The binder covered a mostly helical surface of a globin domain-containing protein from Thioclava, where exposed nonpolar side chains lay among charged and polar ones.

Target sequence: MLDKGLTALIRDSYAKALLRRPCLLQDFYLYLLTRHPEMEPLFPRSIARQADKFAGALQLLLSYENAPEDLSRALRQLGRDHRGHGVRAEHYPAVIEALVATLAIQLGRDWTEAYETAWRRFLEFVSREMLAGASDEAA

Starting binder sequence: SFKENLEYMEESLLEARRLAPEHAKLINKMLRKVYRMQRRVKKGKYTREEVADIAEEYLKTLQKAQ

This is the structural model for those sequences.
Amino acid sequence: MLDKGLTALIRDSYAKALLRRPCLLQDFYLYLLTRHPEMEPLFPRSIARQADKFAGALQLLLSYENAPEDLSRALRQLGRDHRGHGVRAEHYPAVIEALVATLAIQLGRDWTEAYETAWRRFLEFVSREMLAGASDEAA
Amino acid sequence: SFKENLEYMEESLLEARRLAPEHAKLINKMLRKVYRMQRRVKKGKYTREEVADIAEEYLKTLQKAQ
């Protein structure tokens, strides 16, 4: 369950990074796919289109701040959809590492341990819920 | 592909140089690394370490050129 303090740190750091670099999420996908070229078939669209979809998904997930059951349900469906497109469990840590690294580099001296902890906790929760959703349909 | 990712880096750096000419020296240094890597990719002669390094250097260059 996301708490209010964690969500605030995510929104604050994300807003700062986007203000400095509007193409932040395109840089994230560039970083991810350059380091993990085996993941490229999972992202058949252009980096710009993939970044737009990620931004929308992130904003949607954050909008469930006060609706944890709705968030869990949305994440489990998202996990089922990604399994259908070939996403596997080992791909989630690569995404987490790449996004955290991109944010950390972009914020530089303004990147804090609190920001990193919040992002890692959020993304690990997202990963766990998506994997749980991906497993439910097999039963 | 890594080739397409290098093209993205090049385009982004050129746009950054246009928008921030005061950072041209920093950006040109990174562009030279991208051009060198593009030539190495064409010859099939690059390493996993070089791939990891160039992505990180690219991000740091853009951050410094703000």
């Amino acid at each position: 369950m996301l708490d209010k303090g964690l969500t605030a740190l995510i929104r604050d750091s994300y807003a700062k990074a986007l203000l400095r670099r509007p193409c932040l999420l395109q840089d994230f996908y560039l970083y991810l796919l350059t380091r993990h070229p085996e993941m490229e078939p999972l992202f058949p669209r252009s980096i710009a289109r993939q970044a737009d979809k990620f931004a929308g998904a992130l904003q949607l997930l954050l909008s469930y701040e006060n609706a944890p059951e709705d968030l869990s349900r949305a994440l489990r469906q998202l996990g089922r959809d990604h399994r259908g497109h070939g996403v596997r469990a080992e791909h989630y840590p690569a995404v987490i590492e790449a996004l955290v690294a991109t944010l950390a580099i972009q914020l530089g001296r303004d990147w804090t341990e609190a920001y990193e902890t919040a992002w890692r906790r959020f993304l690990e929760f997202v990963s766990r819920e998506m994997l749980a959703g991906a497993s439910d349909e097999a039963a | 592909s890594f080739k397409e990712n290098l093209e993205y880096m090049e385009e982004s750096l050129l746009e950054a140089r246009r928008l921030a000419p005061e950072h041209a020296k920093l950006i040109n240094k990174m562009l030279r690394k991208v051009y060198r890597m593009q030539r190495r990719v064409k010859k099939g002669k690059y390493t996993r370490e070089e791939v990891a390094d160039i992505a990180e250097e690219y991000l740091k260059t853009l951050q410094k050129a703000q």

The 66-residue minibinder laid its first and third helices across target Leu30, Tyr31 and Thr34, reaching out to Arg21, Glu40, Ile105 and Gln106. Every structure and every change in binding described here was computed, not measured. All edits were to the binder, each set made on the baseline, the best design so far.

## Mutant 1

Asn5→Thr/Met9→Lys/Lys60→Met changed two residues resting on target Leu30, with Asn5 also hydrogen-bonding to Thr34. Binder Lys60 only grazed target Ile105. In the presence of these edits, predicted binding appeared greatly diminished. No reliable pose emerged. A charged lysine against Leu30 was a plausible cause, though it was not tested alone.

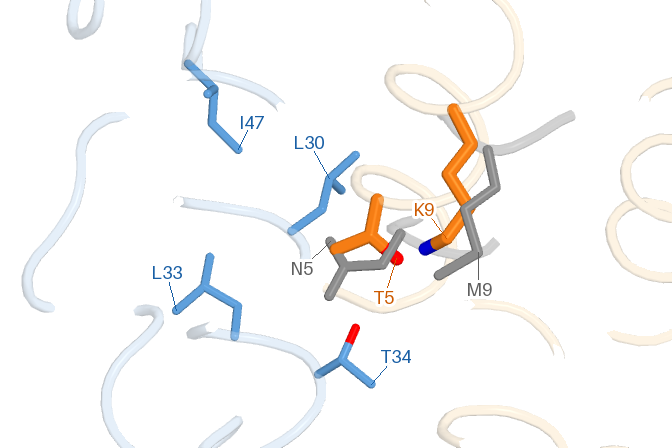
Asn5→Thr/Met9→Lys near target Leu30 and Thr34, with old side chains gray, new ones orange and target residues blue. The close-ups each come from a single predicted structure, whose polar contacts are dashed; the discussion ignores those that don't recur across predictions.

## Mutant 2

In Glu4→Tyr/Ala55→Trp/Leu59→Met, the glutamate had no steady partner, the alanine sat on target Thr34, and the leucine lay against target Asp27, Tyr31 and Ile105. With these edits, the binder was predicted to grip the target worse. Its placement became uncertain, perhaps because tryptophan needed far more room than alanine had occupied.

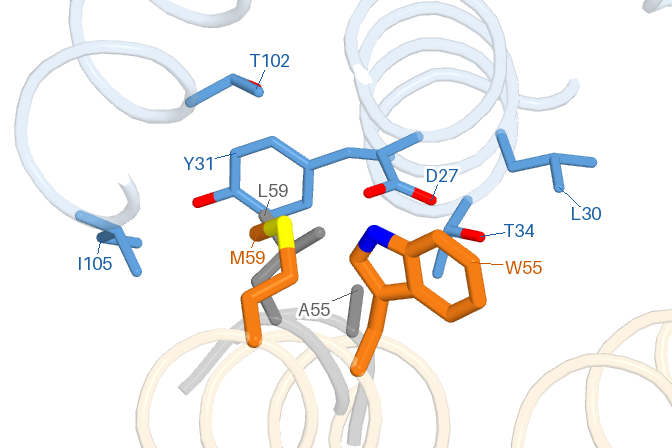
Ala55→Trp/Leu59→Met beside target Asp27, Tyr31, Thr34 and Ile105.

## Mutant 3

Glu56→Asp/Leu59→Gly shortened a glutamate that brushed target Tyr31 and Ile105 and removed the leucine side chain lying on both. Predicted binding with this pair worsened. The model could not settle on a pose. Glycine probably left a nonpolar patch uncovered and may have loosened the third helix.

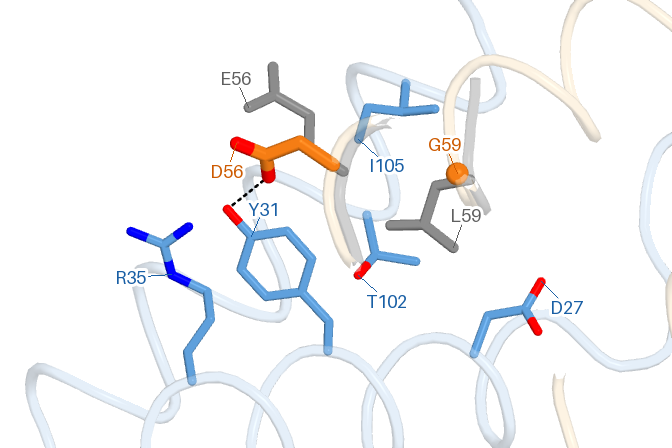
Glu56→Asp/Leu59→Gly near target Asp27, Tyr31 and Ile105.

## Mutant 4

Phe2→Tyr/Glu22→Gln added a hydroxyl to the ring resting on target Thr34 and neutralized a loop residue with no regular target contact. From what the model said, these edits likely enhanced binding greatly, and the mutant became the baseline.

Binder Tyr2 covered target Pro37 as well as Thr34, while binder Gln22 stayed off the interface. Binder Tyr8 traded its hydrogen bond to target Gln26 for bonds to Arg21 and Asp27, and binder Asn5 packed against Thr34 instead of hydrogen-bonding to it. Aromatic rings sit well on proline, making Tyr2 the likelier contributor, but the edits were never separated.

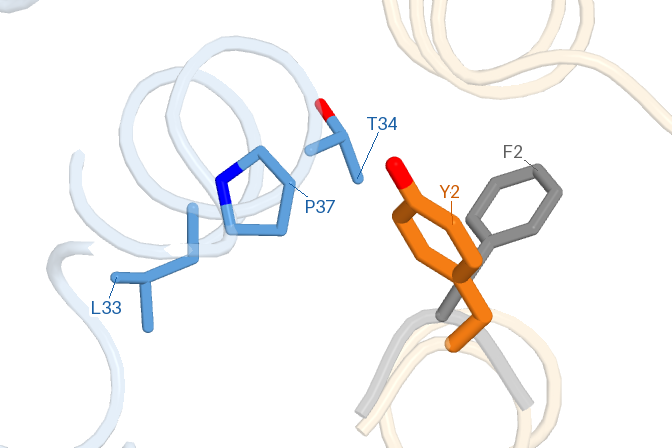
Phe2→Tyr beside target Leu33, Thr34 and Pro37.

## Mutant 5

Ala52→His/Lys60→Met/Gln63→Phe altered third-helix residues that leaned on target Arg35, Ile105 and Gln106, respectively. Introducing them sharply lowered the binder's predicted affinity.

The histidine hydrogen-bonded to the backbone of target Thr34 and Arg35, the methionine stayed on Ile105, and the phenylalanine touched Gln106 and Gly108. Binder Asn5 reverted to hydrogen-bonding with target Thr34. These contacts offered no clear explanation for the loss.

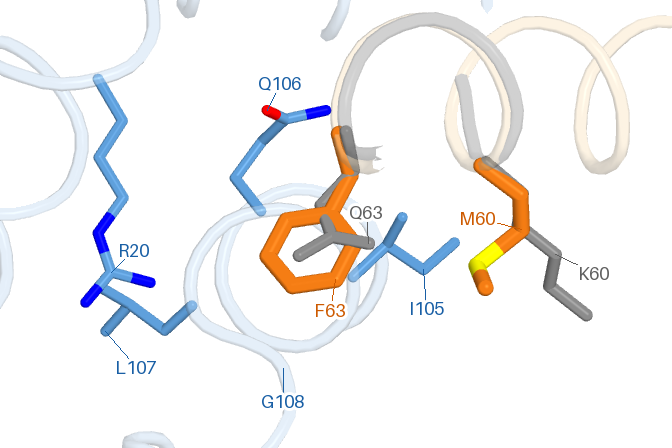
Lys60→Met/Gln63→Phe near target Ile105, Gln106 and Gly108.

## Mutant 6

Ser12→Gly/Leu19→Gln replaced two first-helix residues, a serine now only skimming target Arg21 and a leucine away from the interface. Following these edits, predicted binding was enhanced, and both were carried forward.

Neither new residue held a steady contact, and binder Tyr58 lost its hydrogen bond to target Asp27. The contacts therefore left the gain unexplained.

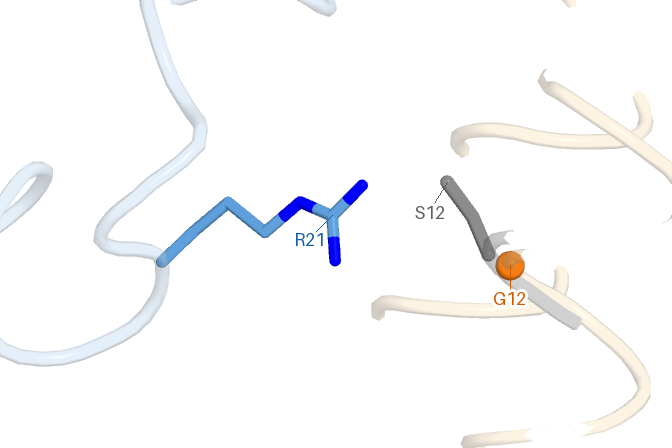
Ser12→Gly beside target Arg21.

## Mutant 7

Tyr8→Asn/Arg48→Asn/Gln63→Lys replaced a tyrosine that hydrogen-bonded to target Arg21 and Asp27 while lying on Gln26 and Leu30. Binder Arg48 had touched target Pro37 and formed a salt bridge with Glu38, and binder Gln63 had rested on target Gln106. In the presence of these edits, modelled binding appeared much diminished. No dependable pose remained. Asparagine was probably too short to reproduce the tyrosine's combination of packing and hydrogen bonding.

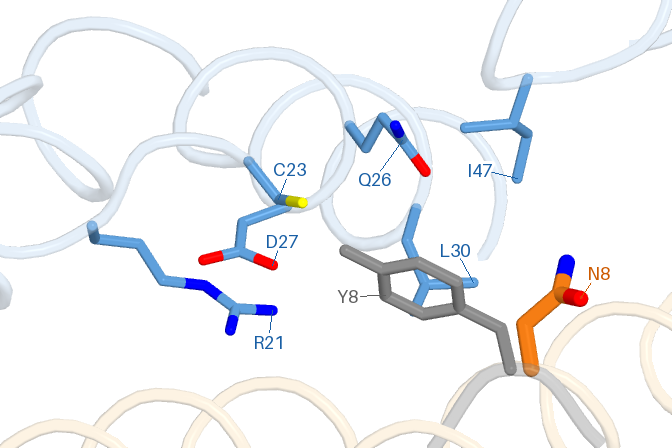
Tyr8→Asn among target Arg21, Gln26, Asp27 and Leu30.

## Mutant 8

Arg48→Tyr/Val51→Gln exchanged the arginine at target Pro37 and Glu38, along with a valine seated on target Thr34. With this pair, the binder was expected to grip the target far worse.

The new tyrosine only grazed target Arg35, and the glutamine hydrogen-bonded to the Thr34 backbone. Binder Tyr2 lost both its own bond to that backbone and its hold on Pro37, while binder Tyr8 switched a bond from target Arg21 to Gln26. The new side chains may have dislodged the neighboring first helix.

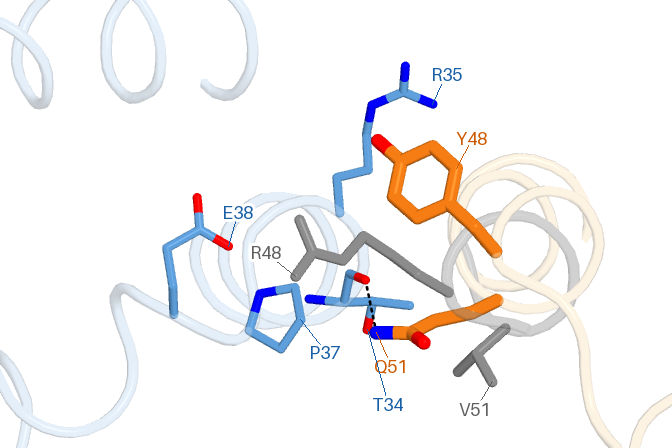
Arg48→Tyr/Val51→Gln near target Thr34, Arg35, Pro37 and Glu38.

## Mutant 9

Leu59→Trp/Gln66→Thr enlarged the residue against target Asp27, Tyr31 and Ile105 and shortened the terminal one, which hydrogen-bonded to target Gln106. Computed binding with these edits worsened greatly. The binder could not be placed reliably, possibly because tryptophan overfilled the leucine's site, although the terminal bond may also have mattered.

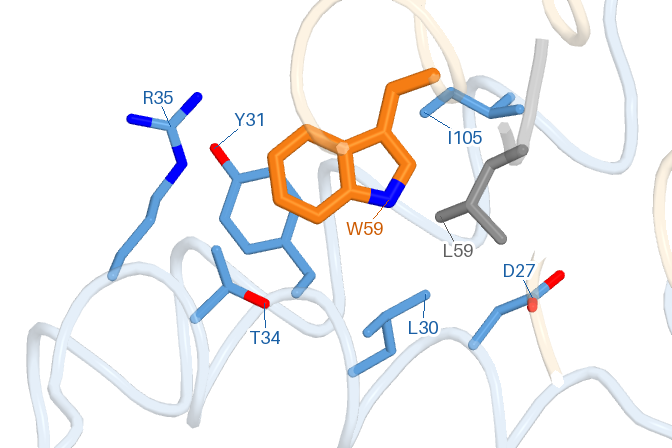
Leu59→Trp among target Asp27, Leu30, Tyr31 and Ile105.

## Mutant 10

Glu4→Tyr/Leu59→Asn removed a negative charge close to target Glu40 and put a polar amide in place of the leucine on Tyr31 and Ile105. From what the model said, the pair likely diminished binding by a wide margin.

The binder adopted a different pose. Its Tyr4 lay on target Tyr31, Glu97, Ala98 and Ala101, while its Asn59 hydrogen-bonded to target Gln106 and the Ile105 backbone. Losing the leucine's nonpolar packing may have released the original arrangement.

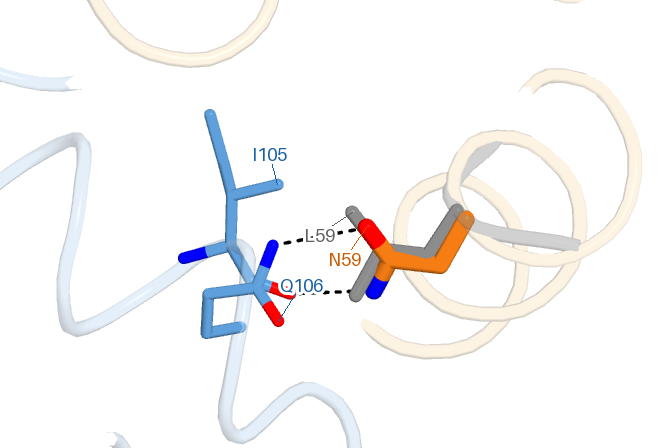
Leu59→Asn near target Ile105 and Gln106, with the old binder laid onto the new pose.

## Mutant 11

Tyr2→Ile/Glu4→Gln/Ala52→Ile changed the ring on target Thr34 and Pro37, the acid near Glu40, and the alanine against Thr34 and Arg35. Introducing these edits lowered predicted affinity steeply.

Binder Ile2 had no lasting contact, Gln4 just reached target Glu40, and Ile52 kept the alanine's partners. Among other shifts, binder Tyr8 lost its bond to target Arg21 and binder Ala55 left target Leu30. Losing the ring probably outweighed any relief of charge repulsion, and the bulkier isoleucine at 52 may have added strain.

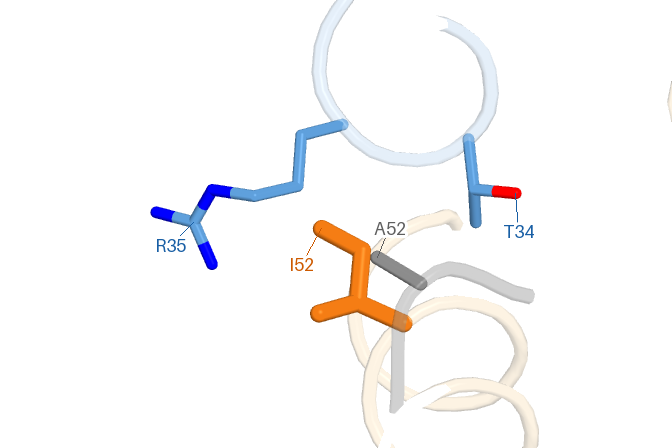
Ala52→Ile against target Thr34 and Arg35.

## Mutant 12

Arg48→Ala/Leu59→Glu trimmed the arginine bridging to target Glu38 and placed an acid where leucine met target Asp27, Tyr31 and Ile105. Following these edits, predicted binding was greatly reduced. No trustworthy pose was found. A partly buried carboxylate beside Asp27 would be expected to suffer both repulsion and loss of hydration.

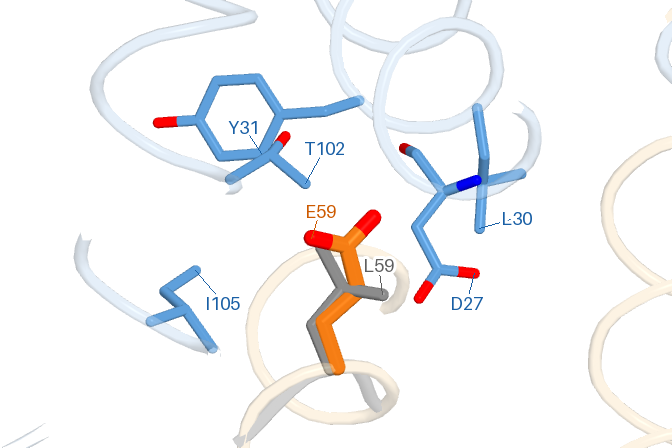
Leu59→Glu near target Asp27, Tyr31 and Ile105.

## Mutant 13

Tyr2→Met/Met9→Lys/Glu56→Asp altered the ring on target Thr34 and Pro37, the methionine on Leu30, and a glutamate that now lay on Tyr31 and formed a salt bridge with Arg35. In their presence, computed binding appeared severely diminished. The pose was unresolved. Any of the three could have contributed, through a missing ring, a charge against leucine, or an acid with less reach.

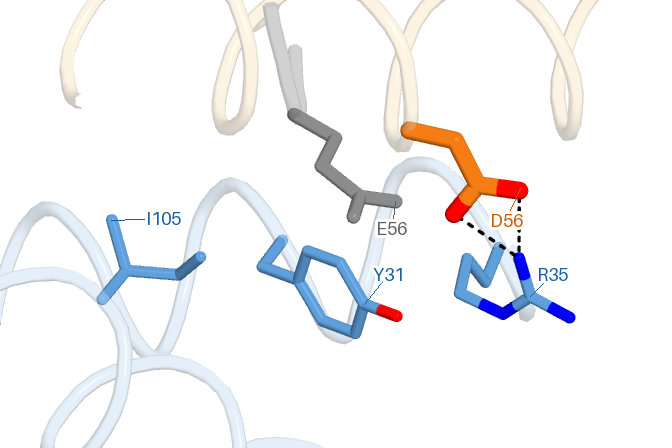
Glu56→Asp near target Tyr31, Arg35 and Ile105.

## Mutant 14

Ser1→Ala/Val51→Glu/Leu62→Tyr replaced a serine whose backbone hydrogen-bonded to target Glu40, the valine on Thr34, and a leucine at the fringe of Arg21. With these edits, the modelled binder gripped the target much worse.

The alanine packed against target Glu40, the glutamate stayed on Thr34, and the tyrosine lay along Arg21 and hydrogen-bonded to it. Binder Tyr2, however, lost its contacts with target Thr34 and Pro37. This echoed mutant 8, suggesting that a longer polar side chain at binder position 51 displaced the ring.

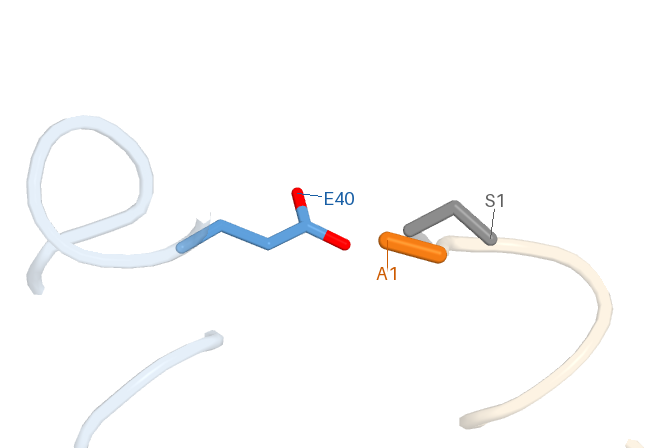
Ser1→Ala beside target Glu40.

## Mutant 15

Arg48→Glu/Lys60→Tyr/Leu62→Ile reversed the charge facing target Pro37 and Glu38, replaced the lysine on Ile105, and reshaped the leucine grazing Arg21. Predicted binding with these edits improved, and all three entered the baseline.

Binder Glu48 stayed on target Pro37 without the salt bridge, Tyr60 lay on target Ile105, and Ile62 settled against target Arg21. Binder Tyr2 lost Thr34 but kept Pro37. Better nonpolar packing at positions 60 and 62 may have supplied the gain. The salt bridge appeared dispensable, so its removal was probably not the main problem in mutants 7, 8 and 12.

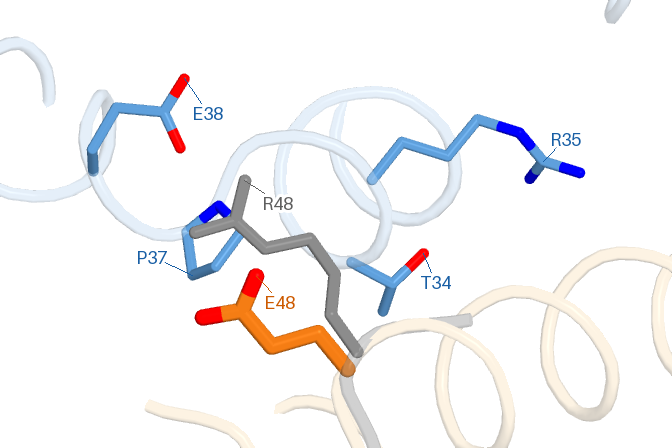
Arg48→Glu near target Pro37 and Glu38.

## Mutant 16

Tyr8→Asn/Tyr58→Ile removed two rings that each lay on target Leu30 and hydrogen-bonded to Arg21, with Tyr8 also engaging Gln26 and Asp27. From what the model said, these edits likely diminished binding drastically. No convincing pose survived, presumably because neither replacement could span the distance from Leu30 to Arg21.

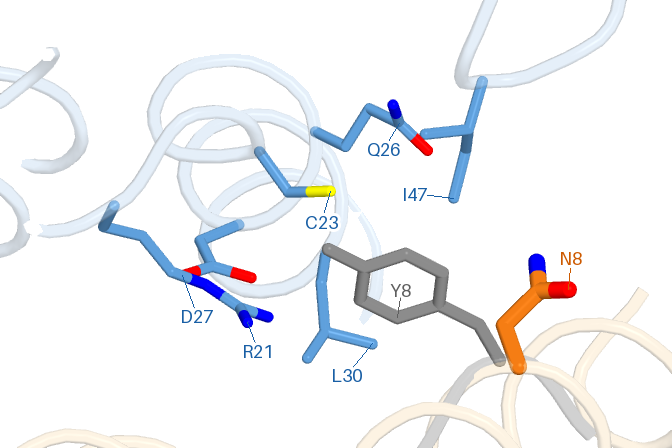
Tyr8→Asn near target Arg21, Asp27 and Leu30, with the mutant laid onto the earlier design's pose.

## What the predictions favored

Mutant 15 was the best design, carrying Phe2→Tyr/Ser12→Gly/Leu19→Gln/Glu22→Gln/Arg48→Glu/Lys60→Tyr/Leu62→Ile. It was predicted to bind far better than the starting binder, with a confidently modelled interface.

Final binder sequence: SYKENLEYMEEGLLEARRQAPQHAKLINKMLRKVYRMQRRVKKGKYTEEEVADIAEEYLYTIQKAQ

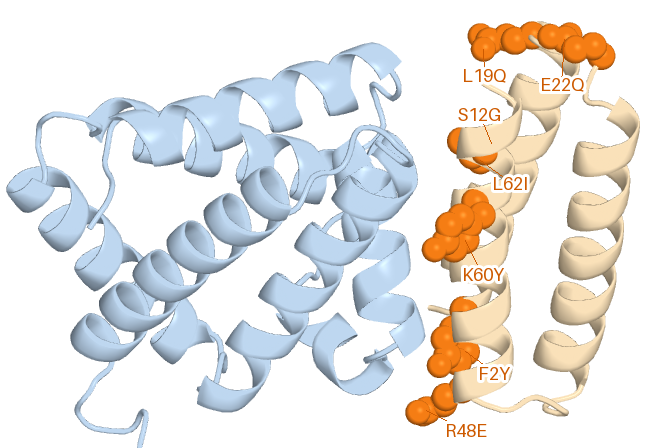
The final complex, with the target pale blue, the binder pale orange and side chains differing from the start as orange spheres.

Because edits always came in groups, these preferences remained inferences. The predictions favored covering target Leu30 with binder Asn5, Met9, Tyr8 and Tyr58, the tyrosines also hydrogen-bonding to target Arg21 and, for Tyr8, Asp27. They favored leucine at binder position 59, against target Tyr31 and Ile105, since smaller, larger, polar and even methionine replacements all accompanied predicted losses.

Around target Thr34, they favored compact nonpolar residues in binder Val51, Ala52 and Ala55, with Tyr2 on target Pro37 and Glu56 paired with target Arg35. At the edge, binder Tyr60 and Ile62 suited target Ile105 and Arg21, while binder Gln63 and Gln66 met target Gln106. The predictions disfavored charge at binder positions 9 and 59, extra bulk at 52 and 55, long polar side chains at 51, and loss of the rings at 2, 8 and 58.